Interviewer: How does a nanobody grip a surface where charged side chains lie among exposed hydrophobic ones? That is the problem at this site on a bacterial Crp/Fnr family transcriptional regulator.

The target is: MVKIEDLKRINLLRDIPVHLLEILAKEAQLNIYGVNTQLITIHESVDNFFMLIMGQVAVKKELTPKVDIIFDYIQSGSSFGTSALLEGSTASYTAVCQEPCEAITLSGKRIRELFKESHELAYYMLQGAARQYKNKMDIRAKMIMKTLDENPELKKDIHDIEDLTHVI

The starting nanobody is: QVQLVESGGGLVQAGGSLRLSCAASGFTLSDHRNAWYRQAPGKQRELVAAINAEGNLSYADFVKGRFTISRGNAKNTVYLQMNSLSVEDTAVYYCATIEPLPYGANERYWGQGTQVTVSS

Folding the sequences together gives this model.
Amino acid sequence: MVKIEDLKRINLLRDIPVHLLEILAKEAQLNIYGVNTQLITIHESVDNFFMLIMGQVAVKKELTPKVDIIFDYIQSGSSFGTSALLEGSTASYTAVCQEPCEAITLSGKRIRELFKESHELAYYMLQGAARQYKNKMDIRAKMIMKTLDENPELKKDIHDIEDLTHVI
Amino acid sequence: QVQLVESGGGLVQAGGSLRLSCAASGFTLSDHRNAWYRQAPGKQRELVAAINAEGNLSYADFVKGRFTISRGNAKNTVYLQMNSLSVEDTAVYYCATIEPLPYGANERYWGQGTQVTVSS
């Protein structure tokens, strides 16, 4: 059983009342993962929600069979695998430990059951997840615009605005 | 000002036990997350076990119940009790204290390490 001190360090949970953190603490596990451990595999189901206590996790996607693109690094205090909070979700990315990691895990199935038992818990956790999704989307939109600004030949090859709007 | 000094390493036969100690000065260990790492020659440093300020414990899977992290608050010391040692446990063992920084960053303070050698 995890102590609420570790949960209080997690950004996604920062607005959650203590009595709800106590509920999560009863369901959570604290685990250590070695370097290069693949915690989430793209296109597979996401069974666990992860909250990183120590270490760093790379979020990546295969561009070609021999080239991966890393588009995010998860740091201490951040969460990943938030699609586990949603029924039937599959991973959009692969998550790999870049160094030894310590993370809090919650079963996606179990937490979705808790959401049905406590709509207050669901409100706060899903609000935190929505905030995180928005922040990730904003960062990625900025990266796309910066890439186009720094590579004028790419702008020249994009004549139809609809090609870009479907990416967002 | 902050110092971590490991001790208790040495040569031990397979199946034997060792108790590592990590004495801290310049700060109170029980206010922080403390961890043991190890590094074998030619391998990357591994996280072995951790204990947080509230006493929550975590272990790497390779520990398999053989090691126990603990903290002696009166002595400002973190321990690693290592039982059922095998040759794969041979490594330099490092104590670390994690100081949280703003914006989710962490600063790690390392001891000098203590050698553990397990003979067959």

Designer: It has to cover the hydrophobic groups while giving the charges partners. Everything here, structures and outcomes alike, comes from a structure prediction model and is untested by experiment. Numbering is sequential along each chain, not by an antibody scheme. At the start, the binder's CDR loops reach the target's D6, E99 and E102, while its framework rests against the target's I32, V35 and M54.

Interviewer: What does P100->W do in the binder's CDR3?

Designer: Predicted affinity is far higher, and the edit is kept. Proline only grazes the target's R9, whereas tryptophan lies against R9, I53 and S76. Its broad ring probably covers surface that proline leaves open.

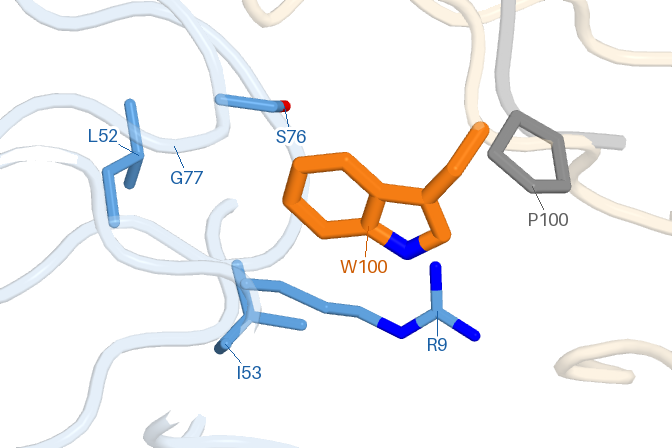
P100->W near target R9, I53 and S76, with the old side chain gray, the new one orange and target residues blue. Dashes in these pictures mark polar contacts in a single prediction; the text goes by what most predictions agree on, which may be fewer bonds.

Interviewer: And E54->D, in CDR2?

Designer: That design ranks far lower than the best design so far. Glutamate rests on the target's E5, despite the negative charges of E5 and D6. The shorter aspartate touches K3 instead and stays near D6, so it may lose useful packing while keeping some repulsion.

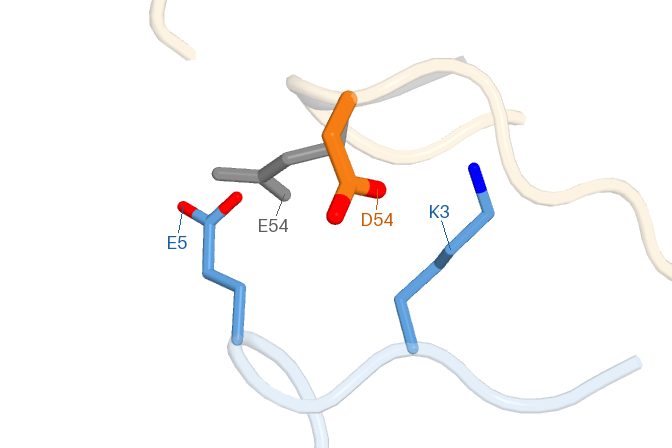
E54->D beside target K3 and E5.

Interviewer: What about E54->H?

Designer: It is predicted to bind more weakly, so E54 stays. Histidine removes the negative charge, still touches the target's E5 and adds a backbone hydrogen bond to K3, while binder W100 gains contact with target M54. These contacts don't explain the loss.

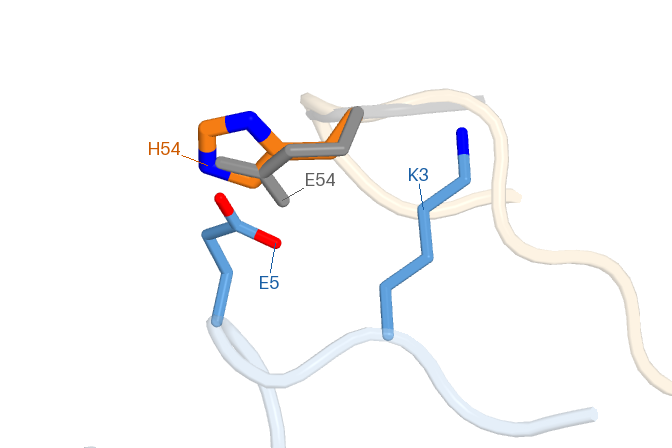
E54->H beside target K3 and E5.

Interviewer: How does W100->Y compare?

Designer: Predicted affinity is lower, and tryptophan remains. Tyrosine keeps the contact with the target's R9 but loses I53 and S76, and binder A60 leaves target I32. The smaller ring seems to cover too little.

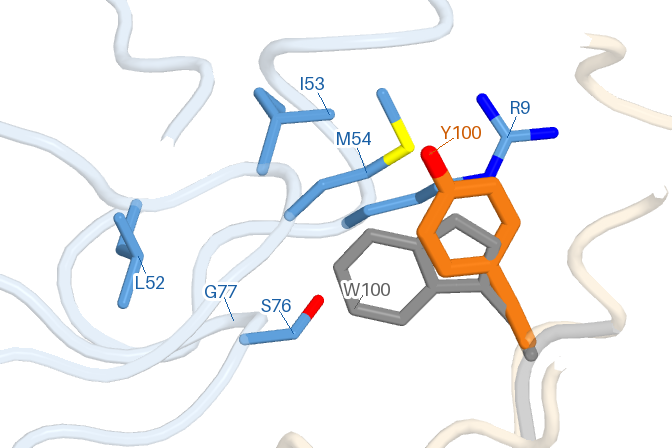
W100->Y with target R9, I53 and S76.

Interviewer: What happens with the charge reversal E54->R?

Designer: The predicted effect is negative. Arginine still lies against the target's E5 and replaces repulsion with a salt bridge. That looks favorable, so the contacts leave it unclear why glutamate keeps its place.

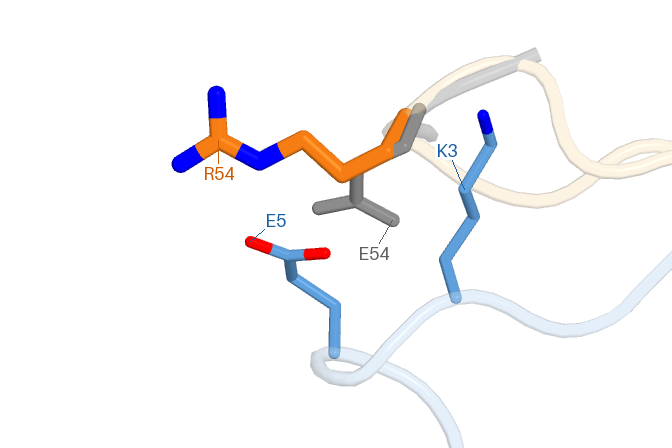
E54->R near target K3 and E5.

Interviewer: And N56->S, also in CDR2?

Designer: The ranking is about the same, and the edit is not kept. Asparagine leans on the target's K3. Serine instead hydrogen bonds to D6 and the backbone of M1 and K3, and binder E54 gains a backbone hydrogen bond to K3. Such bonds may only replace those made with water.

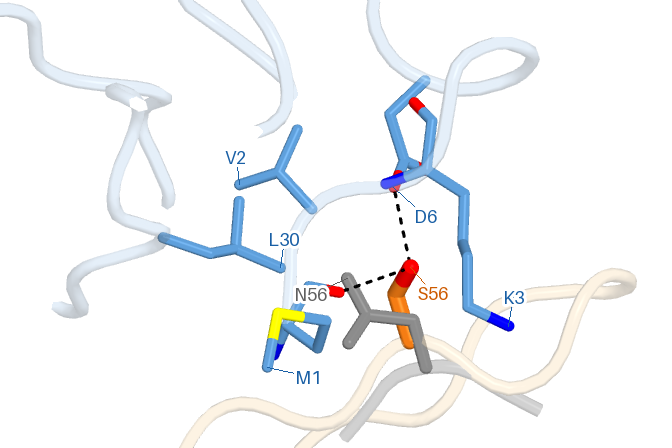
N56->S among target M1, K3 and D6.

Interviewer: What does S58->N do in that loop?

Designer: It is predicted to bind more tightly and becomes the best design so far. Like serine, asparagine touches the target's L30 and I32 and hydrogen bonds to E102, but it also packs against E102. Binder A35 and L47 gain contacts with target M54 and E102 respectively, and binder E54 is no longer close to target D6. A closer fit plausibly outweighs binder N106's lost hydrogen bond to target S76.

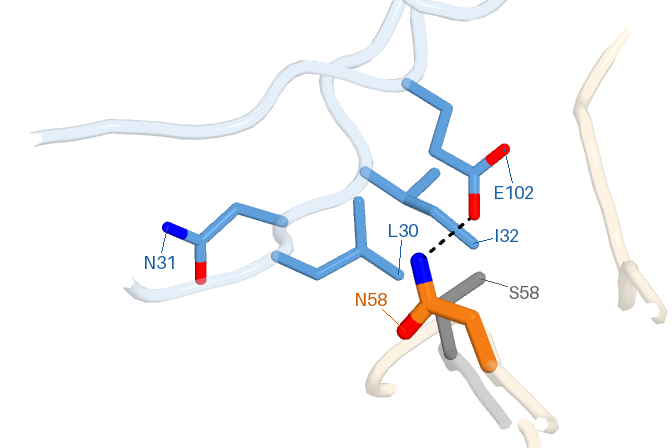
S58->N with target L30, I32 and E102.

Interviewer: On that design, what about N56->T?

Designer: Predicted affinity is essentially unchanged, so asparagine stays. Here it rests on the target's K3 and hydrogen bonds to D6 and the M1 backbone, while threonine merely brushes M1 and K3. This suggests those bonds contribute little.

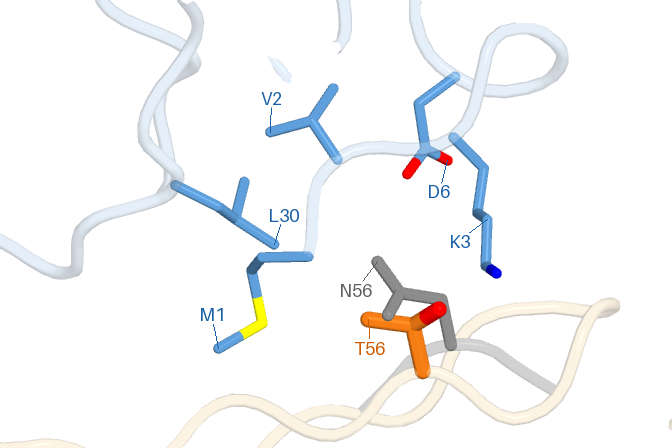
N56->T near target M1, K3 and D6.

Interviewer: And N56->Y?

Designer: This design ranks higher, and tyrosine is carried forward. It gives up asparagine's hydrogen bonds but still lies against the target's K3, where a ring may cover lysine's hydrocarbon stem better. Elsewhere, binder N106 gains packing on target S76, and binder N58 loses its packing on target E102.

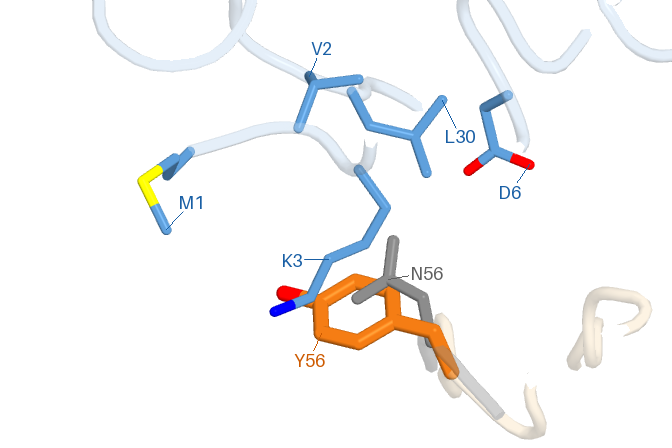
N56->Y beside target M1, K3 and D6.

Interviewer: What comes of R108->P in CDR3?

Designer: It is predicted to bind far worse and is dropped. Arginine forms a salt bridge with the target's E99, while proline makes no lasting contact and may also distort the loop. Binder N52 loses packing on target D6, and new contacts from binder Y103 to target N11 and R14 apparently cannot compensate.

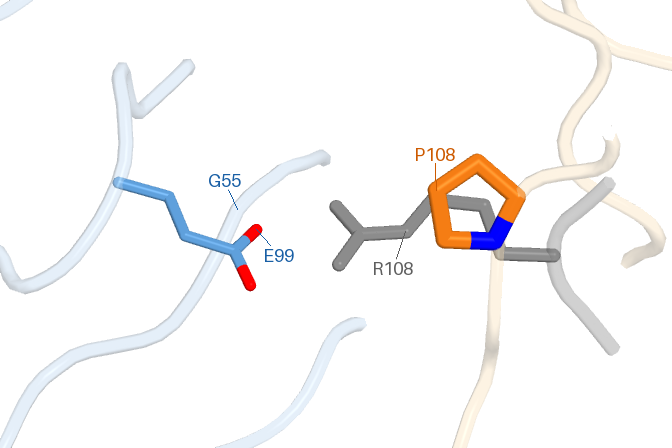
R108->P with target G55 and E99.

Interviewer: How does W100->Q fare?

Designer: It ranks far lower, so W100 stays. In the best design so far, tryptophan lies on the target's R9. With glutamine, the nanobody has no reliable placement, so there are no new contacts to interpret.

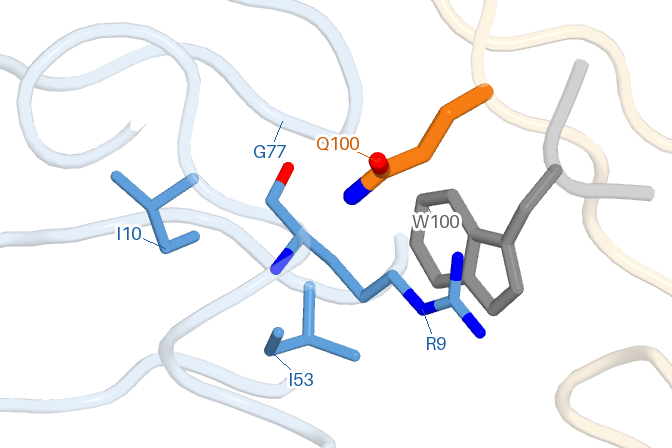
W100->Q, laid onto the earlier design's pose, near target R9 and I53.

Interviewer: And W100->P, restoring the starting residue?

Designer: Predicted affinity is much lower. Proline hardly reaches the target's R9, and binder Y37, R45 and L47 lose contact with target M54, P100 and E102 respectively, although binder N106 regains a hydrogen bond to target S76. Tryptophan, which is retained, may help seat the framework too.

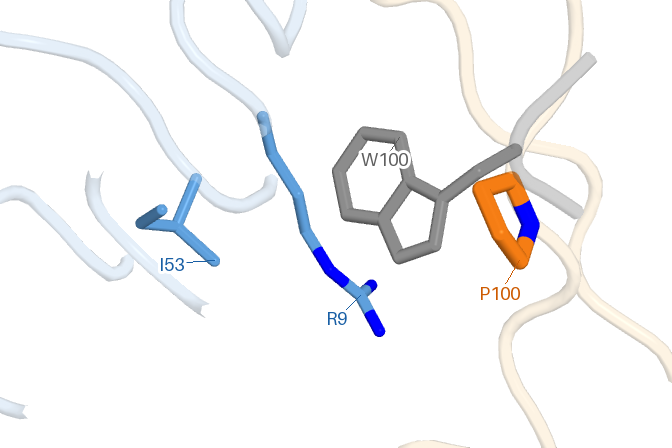
W100->P beside target R9 and I53.

Interviewer: What about N52->R in CDR2?

Designer: The predicted effect is strongly negative, and the edit is discarded. Asparagine sits against the target's D6 and hydrogen bonds to it. Arginine could in principle pair with that acid, but the complex becomes uncertain, perhaps because the side chain is too long.

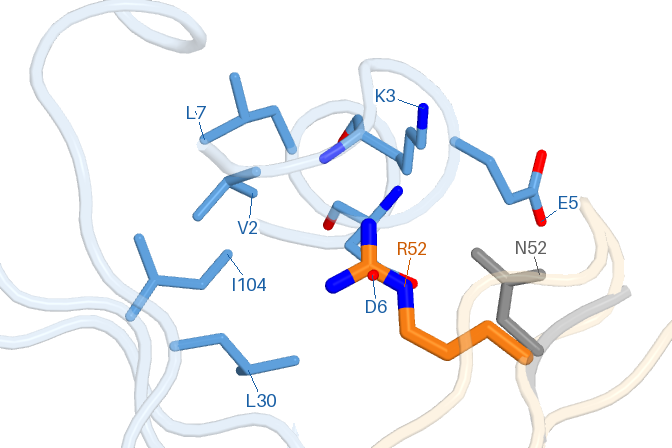
N52->R, laid onto the earlier design's pose, among target K3, E5 and D6.

Interviewer: What does Y56->G do?

Designer: The design is predicted to bind worse, so tyrosine stays. Glycine scarcely meets the target's K3, consistent with the ring providing useful cover. Binder Y37 and N106 also lose packing contacts, while L47 and N58 gain some.

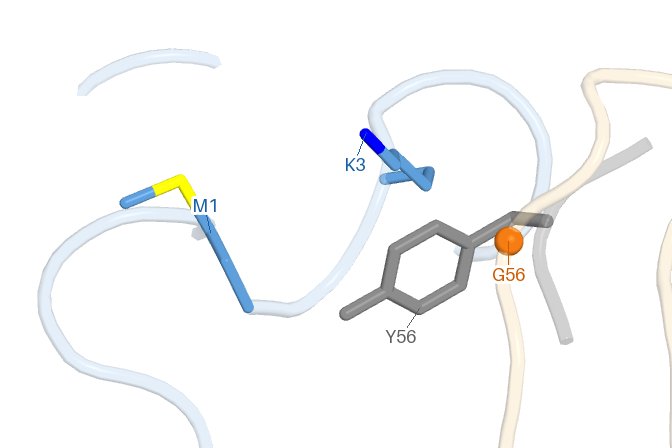
Y56->G with target M1 and K3.

Interviewer: And N52->K?

Designer: It is predicted to bind far more weakly. No dependable arrangement emerges to compare with asparagine's bond to the target's D6, and N52 remains. As with arginine, I infer that a long, positive side chain fits poorly here.

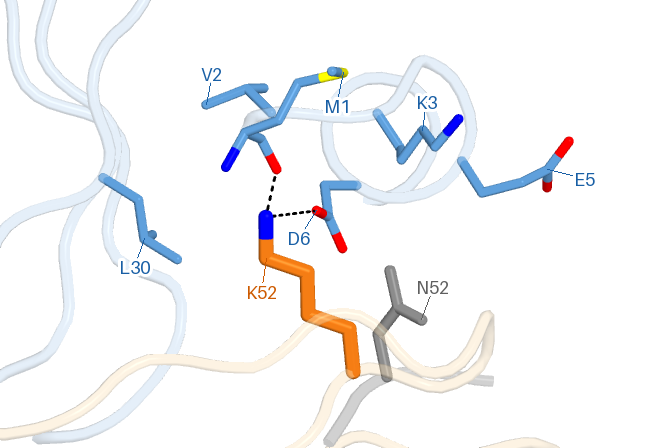
N52->K near target K3, E5 and D6.

Interviewer: How about R108->F?

Designer: That ranks lower, and arginine is retained. Phenylalanine trades the salt bridge with the target's E99 for packing on M54. Binder Y37 and I98 lose their own contact with M54, and N106 its packing on target S76, though binder L47, Y56 and W100 gain contacts. The rearranged packing seems not to repay the lost charge pair.

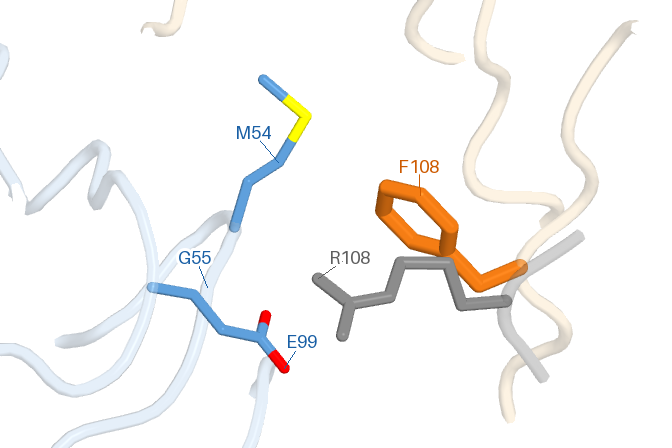
R108->F with target M54 and E99.

Interviewer: What happens with R33->P in CDR1?

Designer: Predicted affinity is far lower, so the edit is dropped. Arginine forms salt bridges with the target's D6 and E102 and lies against I53 and M54. Proline has neither the charge nor the reach, which may be why the nanobody's position becomes uncertain.

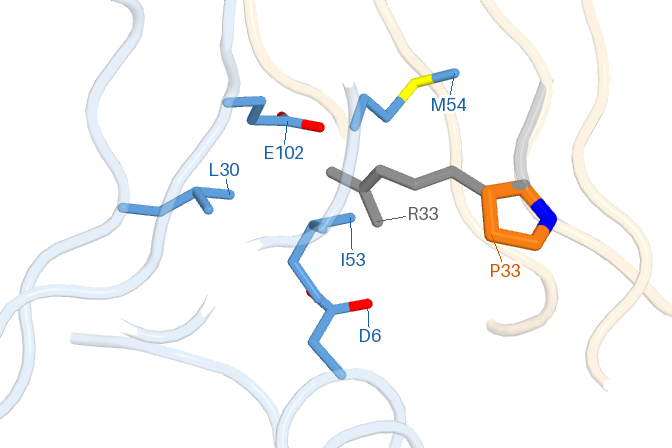
R33->P, laid onto the earlier design's pose, with target D6, M54 and E102.

Interviewer: And R33->Y?

Designer: This design also ranks far lower, with no trustworthy placement, and R33 stays. Tyrosine offers bulk and a hydroxyl but cannot form arginine's salt bridges, suggesting that size alone is insufficient between the target's D6 and E102.

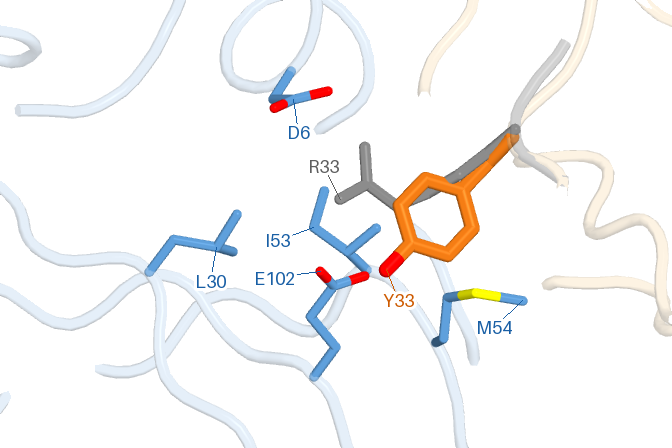
R33->Y, laid onto the earlier design's pose, near target D6, M54 and E102.

Interviewer: Which design ranks highest overall?

Designer: The one carrying P100->W, S58->N and N56->Y. Its predicted affinity is far higher than the start's, and its interface is modelled with confidence.

Its sequence is: QVQLVESGGGLVQAGGSLRLSCAASGFTLSDHRNAWYRQAPGKQRELVAAINAEGYLNYADFVKGRFTISRGNAKNTVYLQMNSLSVEDTAVYYCATIEWLPYGANERYWGQGTQVTVSS

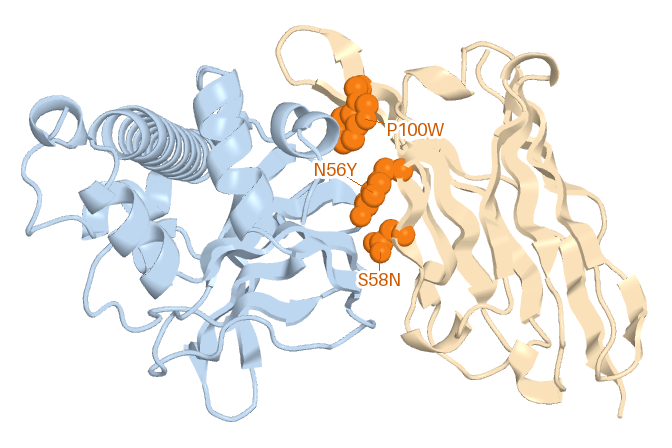
The final complex, with the target pale blue, the binder pale orange and side chains that differ from the start as orange spheres.

Interviewer: So what does this target want from a binder?

Designer: The predictions favor arginine at binder position 33, bridging the target's D6 and E102, and at 108, pairing with its E99. They favor compact hydrogen bonding from asparagine at 52 and 58, facing the target's D6 and E102. They also favor aromatic rings against long basic side chains: tryptophan at 100 on the target's R9, and tyrosine at 56 on its K3. Binder Y37, L47 and I98 cover the patch around target I32 and M54, though no edit tests them.

They argue against proline at 33, 100 or 108, smaller residues in place of the tryptophan, and aromatic replacements for those arginines. They also discourage adding positive charge simply because an acid is nearby: predicted affinity is far lower with arginine or lysine at 52, and at 54 glutamate outranks every alternative tried, even beside the target's E5.